The target is the C-terminal domain of glutathione S-transferase 1 from Onchocerca volvulus.

Target sequence: NDWEEAKIMAVVLNIDELFQKLIPWTHEKNTTKKAELFRNLSESDVMPFLGRYEKFLKESTTGHIVGNKVSVADLTVFNMLMTLDDEVKLEEYPQLASFVNKIGQMPGIKEWIKKRPKTYF

Starting nanobody, numbered sequentially: QVQLQESGGGLVQPGSSLRLSCAASGFSLSDLYEAWVRQAPGKGPEWVSSINGFTGTTWYATSVKGRFSISRDNPSKTLYLQMNSLRPEDSAVYYCARSLFFLLLRGGAYRGQGTQVTVSS

All structures and binding outcomes here are computed predictions, not laboratory measurements.

## Design 1: L29F/L32P/F54L

The binder's L29 rests on target G108 and I109, L32 on L75, and F54 on I8, M9, V12 and V72. What does L29F/L32P/F54L do?

Result: It is predicted to diminish binding, so the starting nanobody remains the incumbent, the best design so far. F29 and P32 make no lasting contact, and L54 keeps only target V72. Reduced hydrophobic packing is the likely cause.

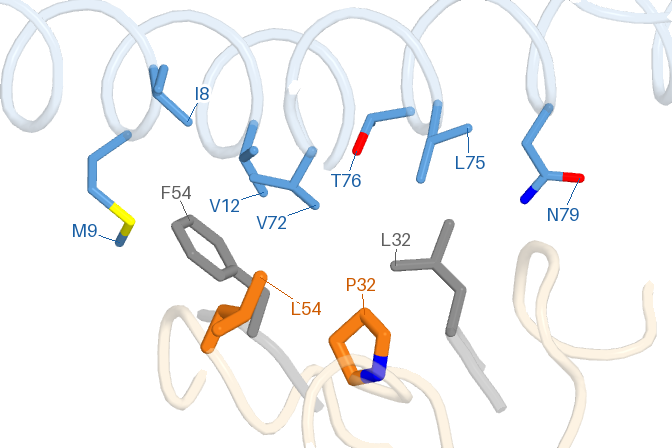
F54L and L32P near target V12, V72 and L75, with old side chains gray, new ones orange and target residues blue. Throughout, dashed lines are the polar contacts of just the one model drawn; the text follows the consensus of the predictions, so the two can differ.

## Design 2: L29F/S30G/F54I

Binder S30 lies against target W112. What if it changes along with the same L29 and F54, in L29F/S30G/F54I?

Result: A predicted loss. F29 finds target L75 and I109, but G30 only grazes W112 and I54 retains just V72. The smaller side chains probably leave nonpolar surface uncovered.

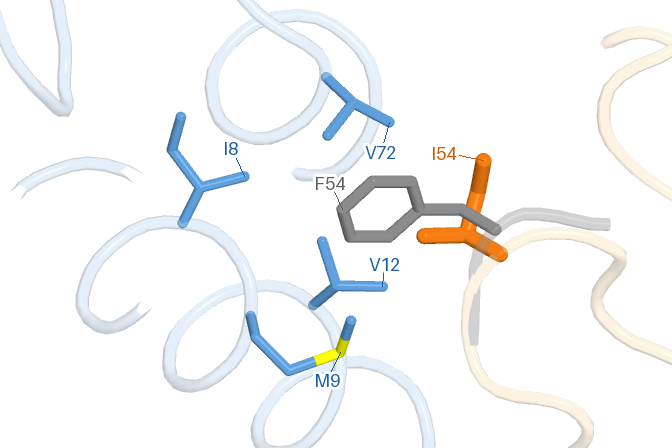
F54I beside target I8, M9, V12 and V72.

## Design 3: S30L/L103S

With binder S30 on target W112 and L103 just brushing target Y120, how does S30L/L103S fare?

Result: The pair is predicted to boost binding and is carried forward. L30 still meets target W112, while S103 has no stable contact. Leucine plausibly suits the indole ring better than serine does, though neither substitution is tested alone.

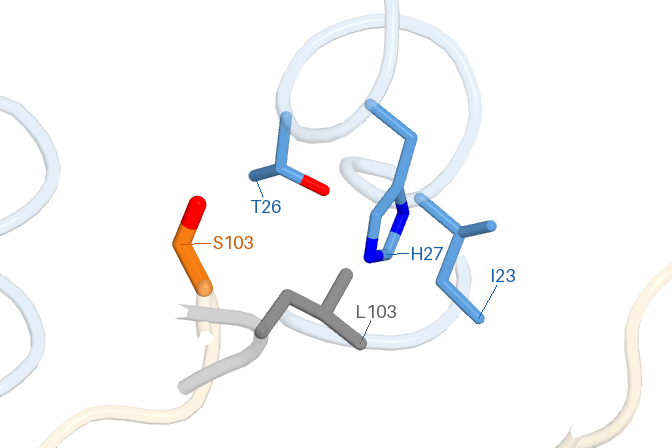
L103S with target I23, T26 and H27.

## Design 4: Y33F/A109G

In the incumbent, Y33 leans on target F19 and A109 has no regular partner. What follows from Y33F/A109G?

Result: It is predicted to destabilize the complex. F33 only skims target D16 and N79, and G109 grazes W112. Looser packing at binder position 33 may outweigh hydrogen bonds gained elsewhere.

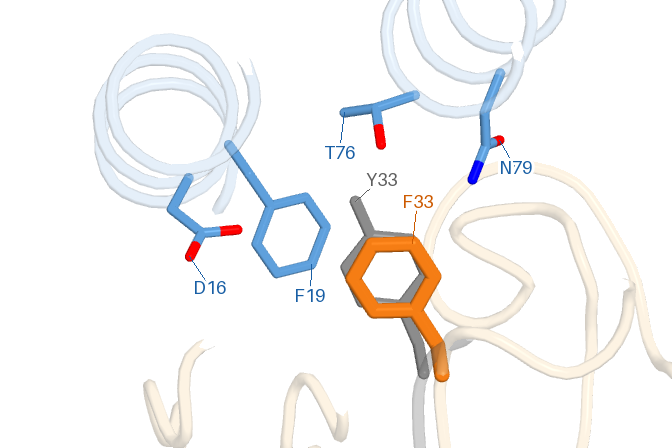
Y33F among target D16, F19 and N79.

## Design 5: T58P/F102W/A109G

Binder F102, in CDR3, sits on target F19 and I23, while T58 and A109 lack lasting contacts. What does T58P/F102W/A109G bring?

Result: A large predicted gain, and a new incumbent. W102 keeps those partners and reaches target T83, and its backbone hydrogen-bonds to N79, as does that of binder L100. P58 and G109 touch the target only lightly. The larger indole probably fills the site better, but its share of the gain is not isolated.

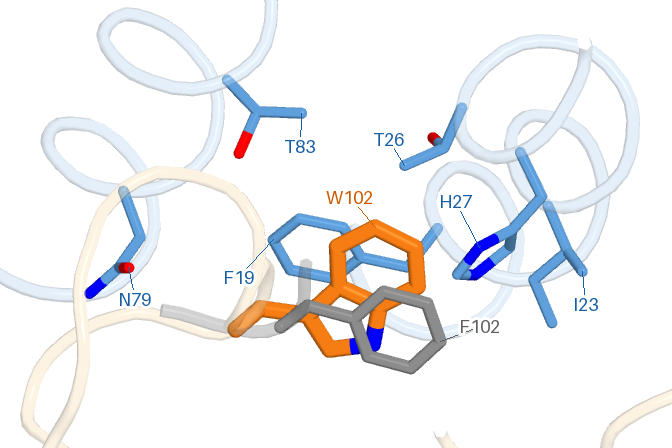
F102W with target F19, I23, N79 and T83.

## Design 6: S28D/L29F/D31F

The incumbent's CDR1 residues S28, L29 and D31 have no firm hold on the target. Does S28D/L29F/D31F make a difference?

Result: The trio is predicted to diminish binding. Both phenylalanines merely brush target W112, and D28 finds no partner, suggesting added bulk with little burial.

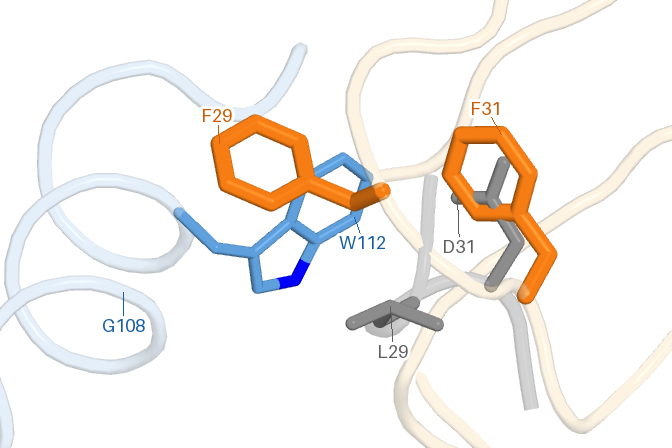
L29F and D31F near target G108 and W112, with the old binder overlaid on the new pose.

## Design 7: Y33L/F54G/L104I

Binder Y33 now rests on target N79, F54 covers the patch around V12 and V72, and L104 meets F121. What about Y33L/F54G/L104I?

Result: A large predicted loss. No reliable bound arrangement emerges, so contacts cannot explain it, although removing two aromatic rings is a plausible cause.

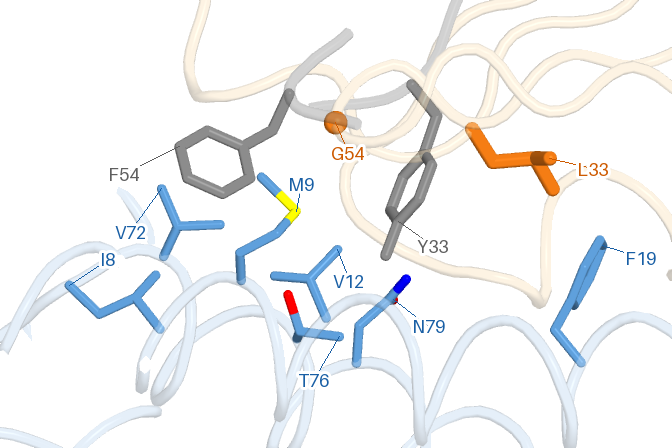
F54G and Y33L with target V12, F19, V72 and N79.

## Design 8: L32Y/F54Y/F101I

Binder L32 touches target L75, F54 covers its usual patch, and F101 nestles among target F78, M82, W112, I113 and R116. How does L32Y/F54Y/F101I compare?

Result: It is predicted to destabilize the complex severely, and the binder's placement is uncertain. Isoleucine may underfill the F101 site, or the tyrosines may crowd theirs.

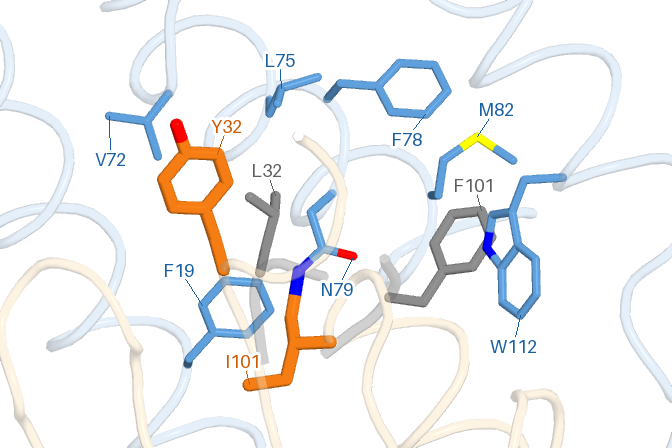
F101I and L32Y with target L75, F78, M82 and W112.

## Design 9: S28D/L29F

Binder S28 and L29 still lack steady partners. What does S28D/L29F do without D31F?

Result: The predicted loss is large. F29 reaches target L75, but hydrogen bonds from binder W59 to target D16 and from L100 to N79 disappear, perhaps because the binder shifts. Comparison with design 6 suggests that D31F softens the damage.

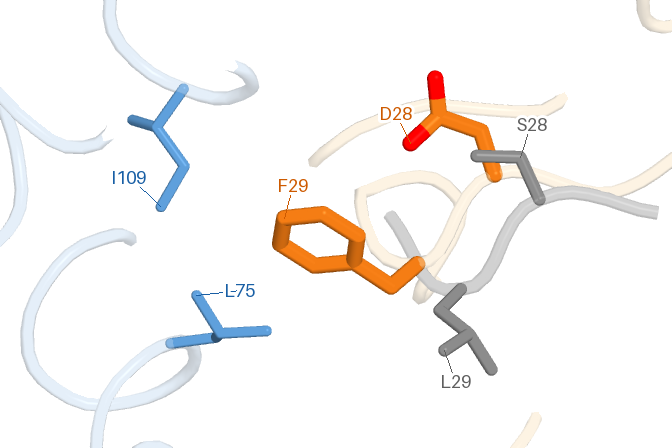
L29F and S28D near target L75 and I109.

## Design 10: Y33F/T57S

Binder Y33 lies against target N79, and T57 hydrogen-bonds to D16. What happens when Y33F/T57S trims a hydroxyl and a methyl group?

Result: It is predicted to diminish binding sharply. F33 moves onto target F19, while S57 keeps the D16 bond. These modest changes hardly explain so large a drop, though both designs containing Y33F fall behind.

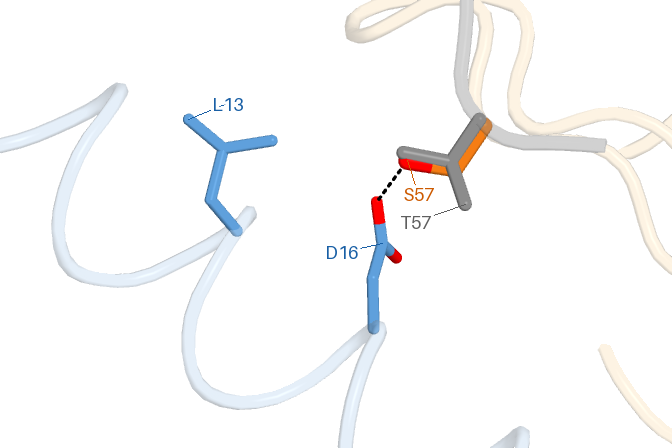
T57S beside target L13 and D16.

## Design 11: F54T/L105Q/G107Y

Binder F54 spans target I8, M9, V12 and V72, L105 meets T26 and H27, and G107 grazes P117 and T119. What comes of F54T/L105Q/G107Y?

Result: It is predicted to stabilize the complex and becomes the incumbent. Q105 hydrogen-bonds to target H27. Y107 lies against target M82, bonds to that residue's backbone, and uses its own backbone to bond to R116. Binder R106 also gains a salt bridge to target D86. These additions probably offset the reduced reach of T54, which keeps only target V72.

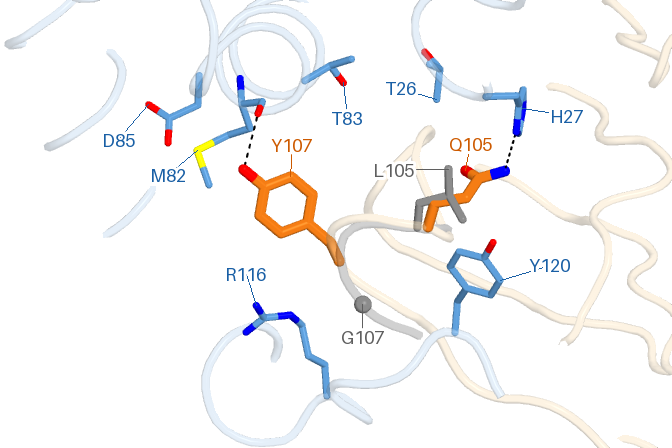
G107Y and L105Q with target H27, M82 and R116.

## Design 12: S99V/W102M/R106I

Binder S99 touches target W112, and W102 spans F19, I23, T26 and T83. Binder R106 pairs with target D85 and D86 and bonds to the M82 backbone. How does S99V/W102M/R106I fare?

Result: A steep predicted loss. V99 and I106 lose their hold, and M102 keeps only target F19. Giving up both the broad ring and the complementary charge is the likely reason.

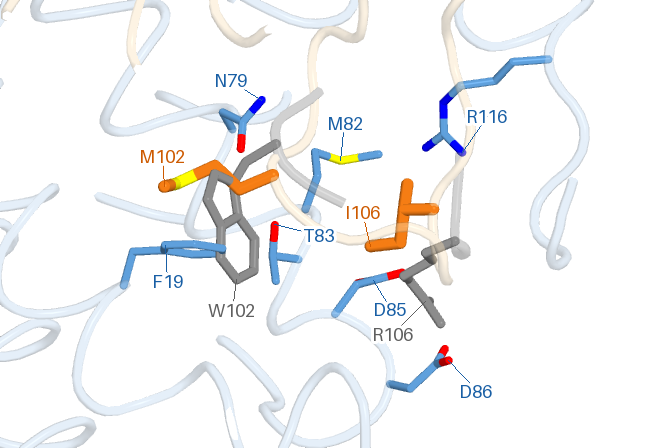
W102M and R106I with target F19, T83, D85 and D86.

## Design 13: W102Y/Q105L/Y107P

Binder W102, Q105 and Y107 hydrogen-bond to target N79, H27 and M82, respectively. What does W102Y/Q105L/Y107P do?

Result: It is predicted to destabilize the complex greatly. Y102 contacts target F19 and N79, L105 stays on H27, and P107 lies along the loop from P117 to Y120, but none forms a hydrogen bond. Packing alone apparently cannot replace those bonds.

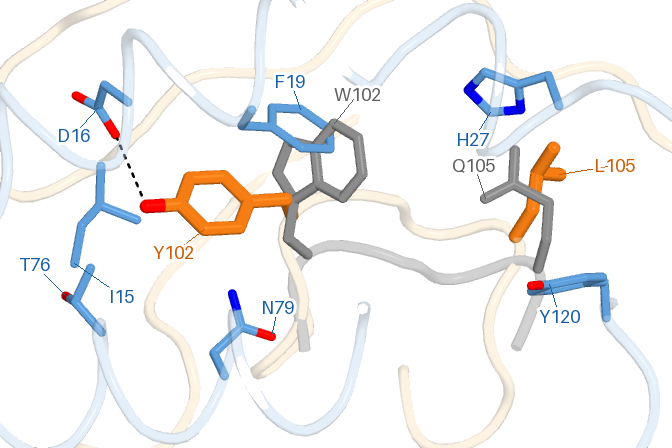
W102Y and Q105L with target F19, H27 and N79.

## Design 14: S99Y/L104I

Binder S99 sits against target W112, while L104 skims Y120. What is the effect of S99Y/L104I?

Result: The pair is predicted to diminish binding strongly. Y99 only brushes target W112, and I104 grazes F121. The contacts explain little, but together with S99V this hints that position 99 has room only for a small residue.

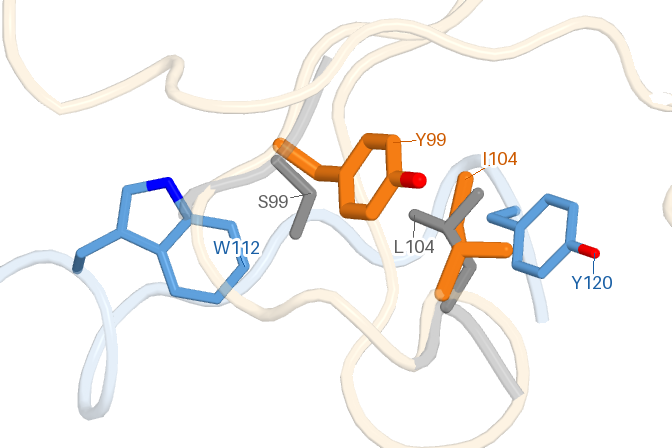
L104I and S99Y near target W112 and Y120.

## Design 15: W102Y/Q105Y/R106H

Binder W102 covers target F19 and I23, Q105 bonds to H27, and R106 pairs with D85 and D86. Where does W102Y/Q105Y/R106H lead?

Result: To a large predicted loss. Y102 gains contacts, including hydrogen bonds to target D16, but leaves I23, T26 and T83. Y105 moves to target Y120, and H106 forms no salt bridge. The new interactions seemingly cannot repay those surrendered.

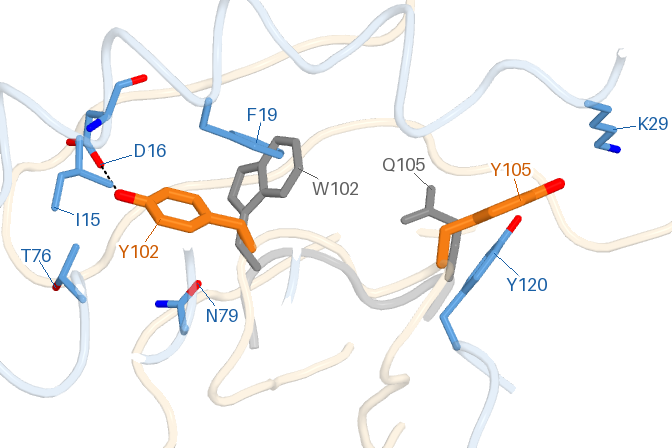
W102Y and Q105Y with target D16, F19, N79 and Y120.

## What this target wants

Design 11 is the best overall, with a large predicted gain over the start. It carries S30L/F54T/T58P/F102W/L103S/L105Q/G107Y/A109G.

Final sequence: QVQLQESGGGLVQPGSSLRLSCAASGFSLLDLYEAWVRQAPGKGPEWVSSINGTTGTPWYATSVKGRFSISRDNPSKTLYLQMNSLRPEDSAVYYCARSLFWSLQRYGGYRGQGTQVTVSS

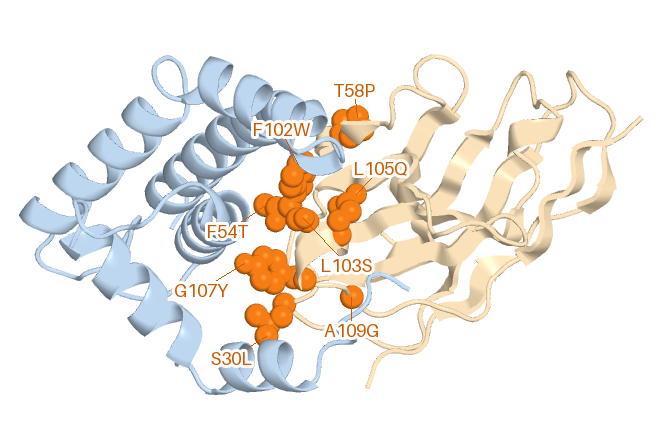
The final complex, with the target pale blue, the binder pale orange and side chains that differ from the start as orange spheres.

Because substitutions come in groups, preferences at single positions are inferences. The predictions favor an aromatic CDR3 core, with F101 against target F78, M82 and W112, and W102 across F19, I23 and T83. Around it they favor polar partners: backbone bonds from L100 and W102 to target N79, Q105 for H27, a positive R106 for D85 and D86, and Y107 for the M82 backbone.

Elsewhere, the favored binder places nonpolar L30 and L32 on target W112 and L75, and Y33 on N79. Its polar N52, T55 and T57 surround target D16, while its framework cradles F121. Position 54 can do without a ring, at least alongside Q105 and Y107.

The predictions argue against phenylalanine at binder position 29, replacing Y33, enlarging S99, shrinking F101 or W102, and removing the charge of R106.